# Fitting a minibinder to a Parcubacteria thioredoxin-like protein

The site on this thioredoxin-like fold domain-containing protein, from the Parcubacteria group, posed a mixed chemical problem: aliphatic side chains on a helix and nearby loops lay among serines, exposed backbone and an arginine. An 87-residue minibinder met it mainly with two helices.

Target sequence: MEEKTSRKINVILVASKGCHNCAEVKEILKEISPDFPELDVKETEVTTPEGRELVLKYGILSSPGVIINDELFSMGGATKNELVKKFEELKKSNSQ

Starting binder sequence: DNPNSHNGFVYEFLRMLLEAIRQGEKRAERDLLRFLRLLRRYLRNGGRMSKREIRRIIRVLREIRREVRGYVRRQVRRMIRFLRQFL

Modelled complex:
């Protein structure tokens, strides 16, 4: 991965089955992704080996667990305003 | 007010660990103990969980209790006692 061209914002959603708030966060991310082309969004389910490691590593107890650039951002959901604010902060710090 | 943001997340995770324990996976009991510590810390720090979810968690912990022994079994029993305080 090339450091100077890789201003990615890595988002991992850790989700459970039938999770309305997970669907809501996914829809928000789809809506705003044109404004943040550096977003790289991955989803994993709590019951997979990868999901298990993320739950234990980040202390996730509510779906969705939202991990941004290797930090737990929220669990149980996130609003559009919260996500946009975070992504703007990360975008701005990369351009300085 | 009745918080319901968990949507079976904790229950599903514990059921996965129960299955791993039944299958003899080496790390399953350590992962269980780590998860119980996370859950206890969450609730101690004012975290919310509905009574319905707590009852479901207690049911799966009782199943886990039957599959484990010694220190792990004692920690599962302690967690069940702790959770009942929220009912």
């Amino acid at each position: 991965m090339e450091e100077k061209t890789s201003r990615k914002i890595n988002v991992i959603l850790v989700a459970s089955k039938g999770c309305h708030n997970c669907a809501e966060v996914k829809e928000i991310l789809k809506e705003i992704s044109p404004d943040f082309p550096e977003l790289d969004v991955k989803e994993t389910e709590v019951t997979t080996p990868e999901g298990r490691e993320l739950v234990l590593k980040y202390g996730i107890l509510s779906s969705p667990g939202v991990i941004i650039n290797d930090e737990l951002f929220s669990m149980g959901g996130a609003t559009k305003n919260e996500l946009v604010k975070k992504f703007e902060e990360l975008k701005k710090s990369n351009s300085q | 007010d009745n918080p319901n943001s968990h949507n079976g997340f904790v229950y599903e995770f514990l059921r996965m660990l129960l299955e791993a324990i039944r299958q003899g996976e080496k790390r399953a009991e350590r992962d269980l103990l780590r998860f119980l510590r996370l859950l206890r810390r969450y609730l101690r720090n004012g975290g919310r969980m509905s009574k319905r979810e707590i009852r479901r968690i207690i049911r799966v912990l009782r199943e886990i209790r039957r599959e484990v022994r010694g220190y792990v079994r004692r920690q599962v029993r302690r967690m069940i006692r702790f959770l009942r305080q929220f009912l």

All structures and binding changes here were predicted by computation, and none was observed experimentally. Each candidate was a mutant of the best binder so far, called the baseline.

## p.Phe9Tyr/p.Leu39Val

Binder Phe9, on helix 1, nestled against target Val46, Val55 and the Ile60–Ser63 loop, while binder Leu39, on helix 2, grazed target Leu61. Grafting both mutations onto the baseline loosened its predicted grip.

Tyr9 hydrogen-bonded to the backbone of target Ile60 and Leu61 and reached Ser16, but left Val55. Binder Val39 rested on target Leu61. The hydroxyl may have cost hydrophobic packing, though neither mutation was isolated.

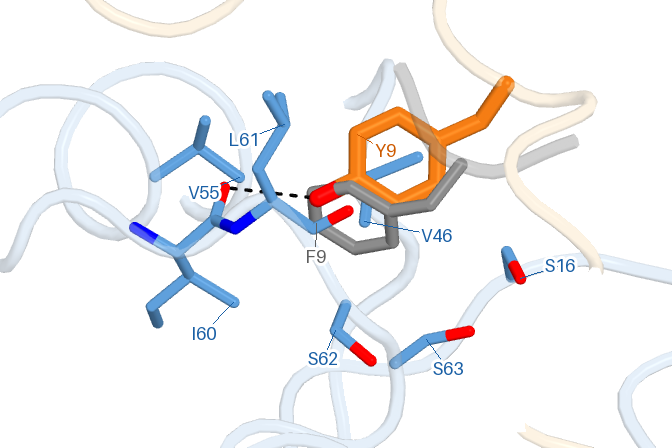
Binder p.Phe9Tyr, old side chain gray and new orange, with target residues including Val55, Ile60 and Leu61 in blue. The close-ups each come from a single predicted structure, whose polar contacts are dashed; a bond that most other predictions lack is treated as absent in the text.

## p.His6Pro

Binder His6, in the N-terminal loop, lay against target Ser62. Under this mutation, predicted affinity held steady, and the baseline stayed. Proline kept the contact, suggesting that it did not require an imidazole.

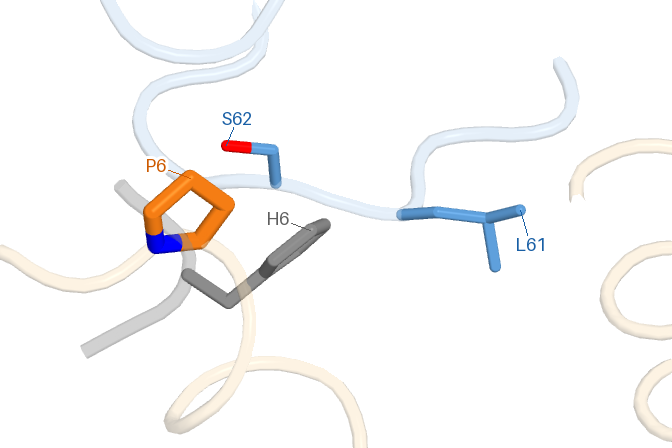
Binder p.His6Pro with target Leu61 and Ser62.

## p.Asn7His/p.Arg34Gln

Binder loop residue Asn7 had no stable contact, while Arg34, on helix 2, touched target Leu56 and hydrogen-bonded to its backbone. With both mutations applied, predicted binding was enhanced, and this candidate became the baseline.

Gln34 kept both interactions and His7 found no partner, so the contacts did not explain the gain.

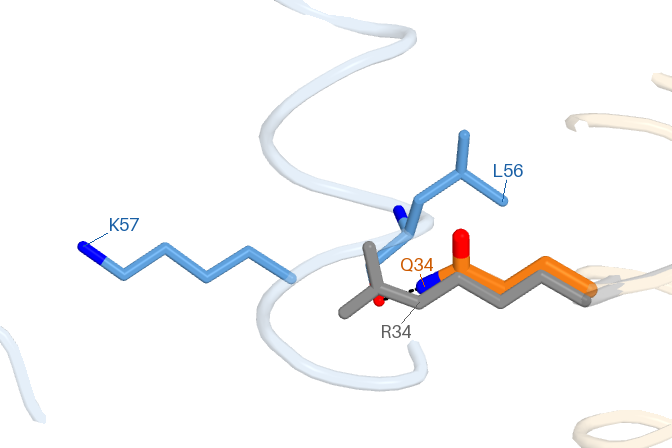
Binder p.Arg34Gln with target Leu56 and Lys57.

## p.Phe35Lys

Binder Phe35, on helix 2, covered target Val55, Leu56 and Leu61. It was changed to lysine, and what followed was a large predicted impairment.

Lys35 hydrogen-bonded to the backbone of target Ile60 but retained only Leu56 of its former partners. Elsewhere, binder Phe9, Leu39 and Tyr42 lost target Val14, Leu61 and Met75, respectively. A charge in place of the ring probably unsettled the whole hydrophobic patch.

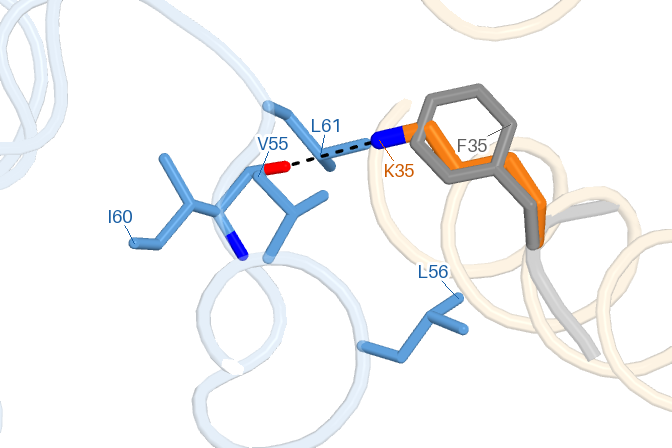
Binder p.Phe35Lys with target Val55, Leu56, Ile60 and Leu61.

## p.Asn4Ser

Binder loop residue Asn4 made no lasting contact. By the model's reckoning, the serine candidate bound about as well as the baseline, and it was not kept. Ser4 only brushed target Gly18, presumably too lightly to matter.

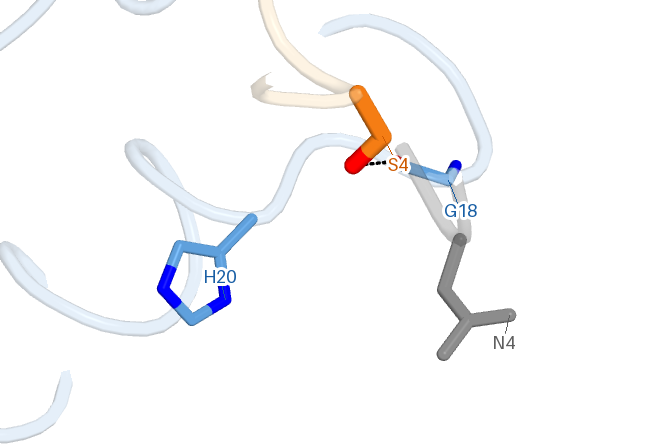
Binder p.Asn4Ser with target Gly18 and His20, the old binder overlaid on the new pose.

## p.Phe13His

Binder Phe13, on helix 1, sat against target Val46, Arg52, Val55 and Leu56. Grafting in histidine greatly loosened the modelled grip. His13 lost target Leu56 and kept the rest, and its smaller, more polar ring likely suited these aliphatic neighbours poorly.

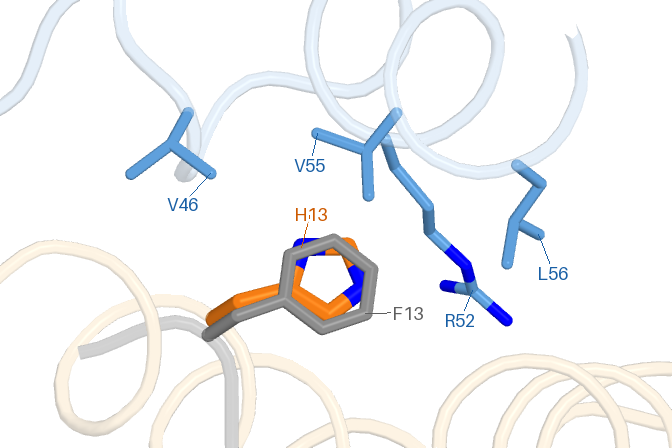
Binder p.Phe13His with target Val46, Arg52, Val55 and Leu56.

## p.Val10Ile/p.Tyr42Phe

Binder Val10 (helix 1) and Tyr42 (helix 2) both touched target Leu61, and the tyrosine also reached target Met75. Under these mutations, computed affinity went down.

Both replacements kept the same partners, leaving the loss unexplained. Either the added bulk or the missing hydroxyl could have contributed.

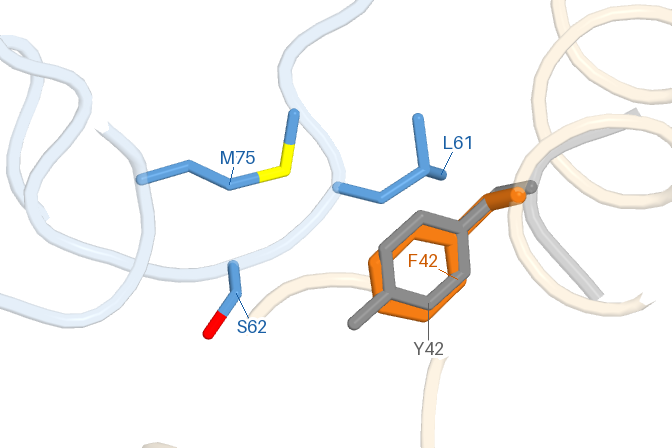
Binder p.Tyr42Phe with target Leu61, Ser62 and Met75.

## p.His6Leu/p.Ala28Asp

In this baseline, binder His6 leaned on target Gly18, and binder Ala28, on helix 2, skimmed target Arg52. With both mutations applied, predicted binding was sharply reduced.

Leu6 had no stable contact. Asp28 formed a salt bridge with target Arg52, while binder Glu25 lost its own. The new acid may have displaced a better-placed one, although the loop mutation could share the blame.

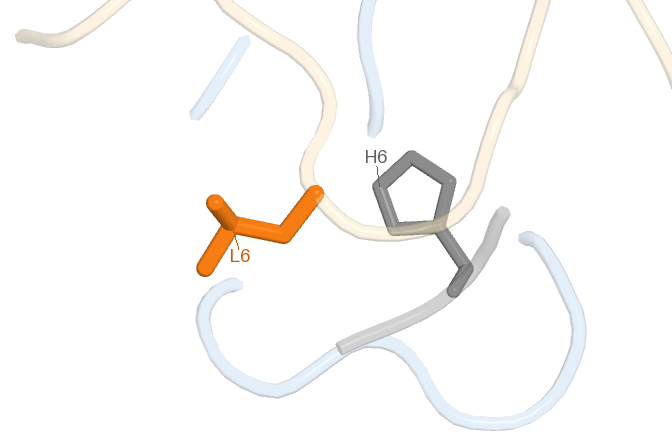
Binder p.His6Leu, the old binder overlaid on the new pose, with no target residue near enough to draw.

## p.Leu17Ile/p.Glu25Leu

Binder Leu17, on helix 1, grazed target Arg52, with which binder loop residue Glu25 formed a salt bridge. Both were changed, and the predicted result was impairment.

Neither replacement held a target contact. Losing the charge pair seemed the likelier cause, but it was not tested alone.

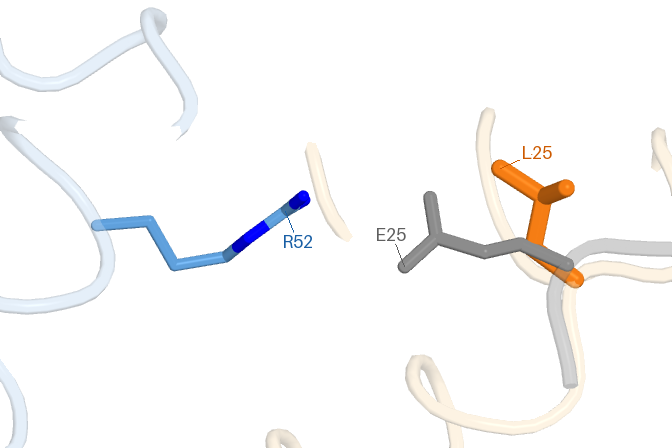
Binder p.Glu25Leu with target Arg52.

## p.Ala20Phe

Binder Ala20, on helix 1, only just reached target Arg52. The model rated the phenylalanine candidate about equal to the baseline, which stayed. The ring settled against the arginine, but extra contact there apparently added little.

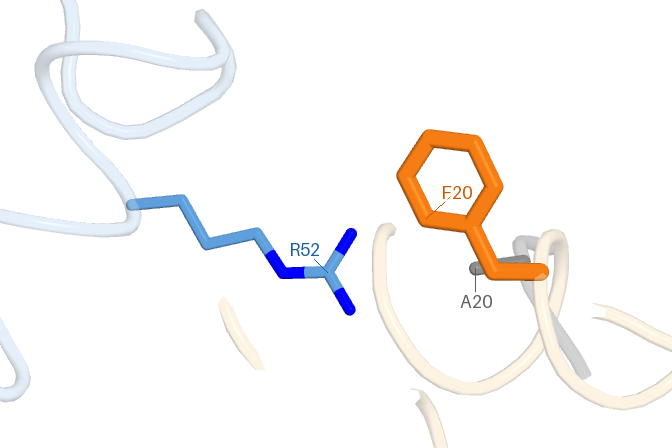
Binder p.Ala20Phe with target Arg52.

## p.Phe13His/p.Leu17Ile

Binder Phe13 spanned target Val46, Arg52, Val55 and Leu56, and binder Leu17 brushed the arginine. Grafting this pair onto the baseline severely weakened its predicted grip.

His13 again lost target Leu56, Ile17 still brushed target Arg52, and binder Leu39 lost target Leu61. Given its earlier result alone, histidine was probably enough to explain the drop.

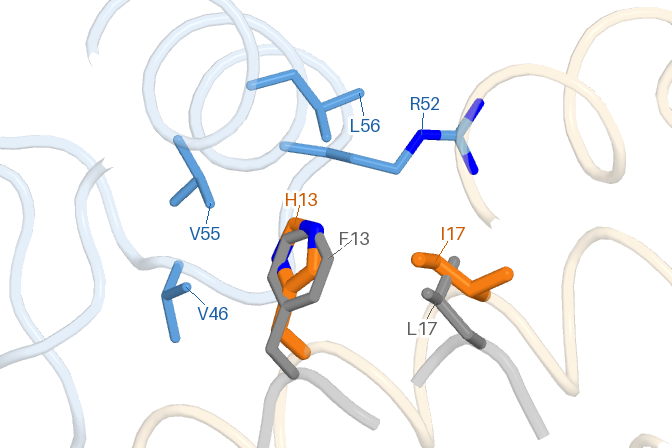
Binder p.Phe13His/p.Leu17Ile with target Val46, Arg52, Val55 and Leu56.

## p.Leu17Val/p.Leu39Gly

Binder Leu17 lightly touched target Arg52, while binder Leu39 rested on target Leu61. Under these mutations, modelled affinity held roughly steady, and neither was kept.

Val17 had no stable contact and Gly39 only grazed target Leu61, suggesting that both binder leucines were peripheral.

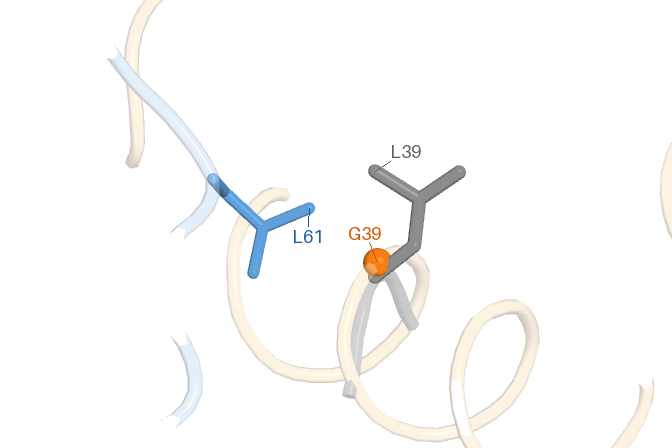
Binder p.Leu39Gly with target Leu61.

## p.Ser5Asp

Binder loop residue Ser5 made a glancing contact with target His20. With aspartate in place, predicted binding was maintained, and the baseline stayed. The contact disappeared, so it had probably contributed little.

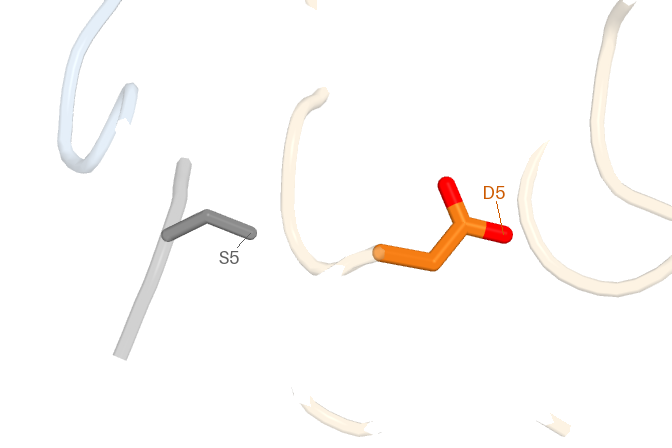
Binder p.Ser5Asp, the old binder overlaid on the new pose, with no target residue within drawing range.

## p.Phe13Leu

Binder Phe13, which reached across target Val46, Arg52, Val55 and Leu56, was changed to leucine. What followed was a predicted impairment, milder than with histidine.

Leu13 also lost target Leu56, although binder His6 gained target Lys17 and binder Leu17 closed onto target Arg52. Leucine plausibly supplied hydrophobicity without the ring's reach.

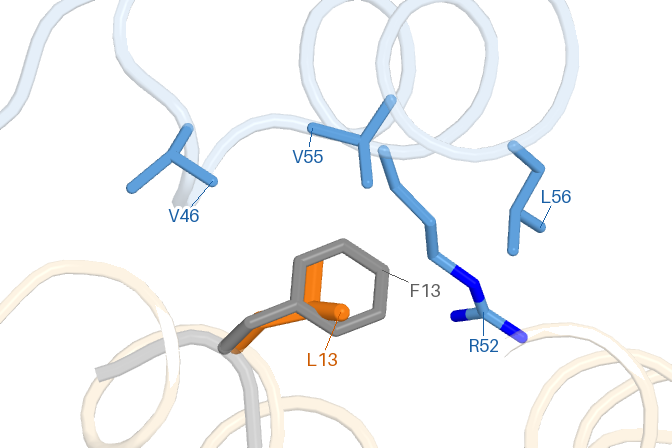
Binder p.Phe13Leu with target Val46, Arg52, Val55 and Leu56.

## p.Asn2Thr/p.Phe13Glu

Binder loop residue Asn2 skimmed target His20, and binder Phe13 covered target Val46, Arg52, Val55 and Leu56. By the model's reckoning, this candidate bound far more weakly than the baseline.

Thr2 kept the light touch, but Glu13 held only target Val55 and formed no salt bridge with target Arg52, against which binder Leu17 now settled. Though not isolated, a carboxylate on a hydrophobic surface was the likely cause.

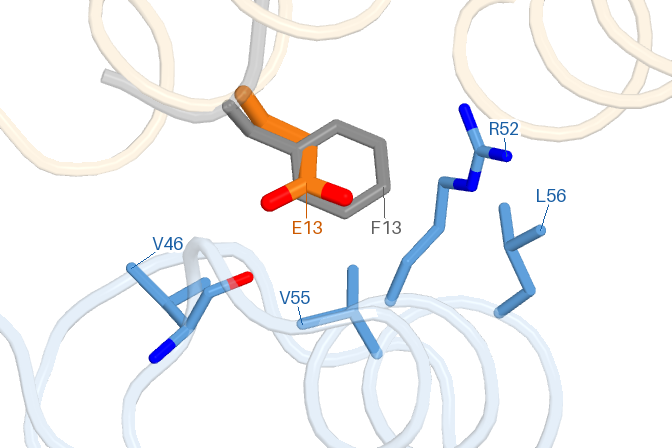
Binder p.Phe13Glu with target Val46, Arg52, Val55 and Leu56.

## p.Phe9Met

In this baseline, binder Phe9 touched target Val14, Val46, Val55 and the Ile60–Ser63 loop. Grafting in methionine improved the predicted grip, and the mutation was kept.

Met9 retained every partner except target Val14, so new partners did not explain the gain. A flexible, nonpolar chain may have fitted this recess more comfortably than a rigid phenylalanine or tyrosine ring.

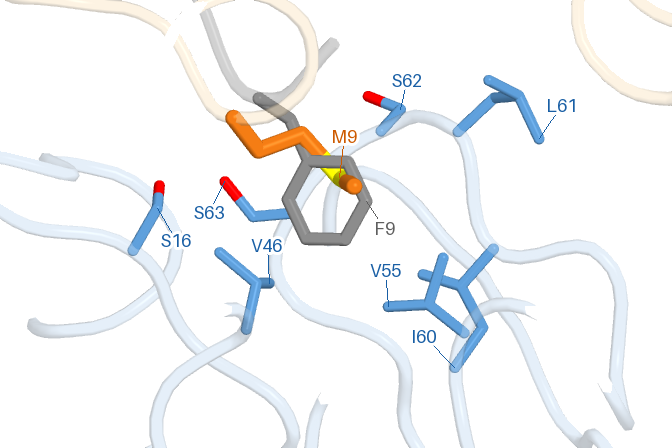
Binder p.Phe9Met with target Ser16, Val46, Val55 and Ile60–Ser63.

## p.Asn7His/p.Phe9Met/p.Arg34Gln

The best design carried these three mutations. It was predicted to bind far better than the starting binder, with a confidently modelled interface.

Final binder sequence: DNPNSHHGMVYEFLRMLLEAIRQGEKRAERDLLQFLRLLRRYLRNGGRMSKREIRRIIRVLREIRREVRGYVRRQVRRMIRFLRQFL

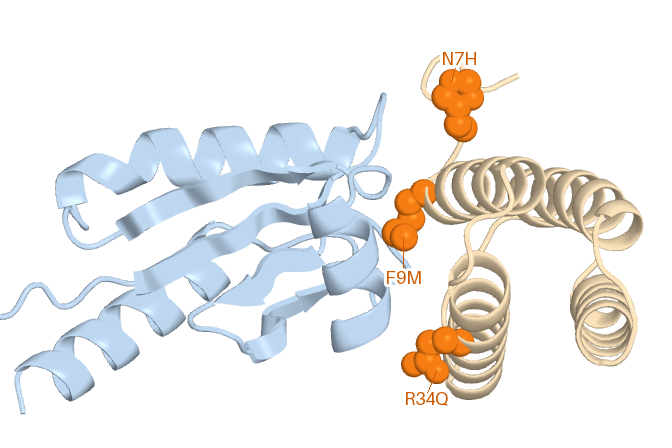
The final complex, target pale blue and binder pale orange, with the mutated side chains as orange spheres.

The predictions favored nonpolar cover over target Val46, Val55, Leu56 and Leu61, carried by binder positions 9, 13 and 35. They preferred flexible methionine at 9 and phenylalanine at 13 and 35. Around that core, they supported keeping binder Val10 and Tyr42 on target Leu61, and binder Glu25 paired with target Arg52, though this evidence came from double mutations. Binder His7 and Gln34 were likewise tested only together, and binder Asp31, which also paired with the arginine, was never varied.

The modelled results argued against smaller or polar side chains at 13, a positive charge at 35 and, less certainly, a competing acid at 28. Candidates that exchanged hydrophobic contact for backbone hydrogen bonds were predicted to bind more weakly, while single mutations in the binder's N-terminal loop made little difference.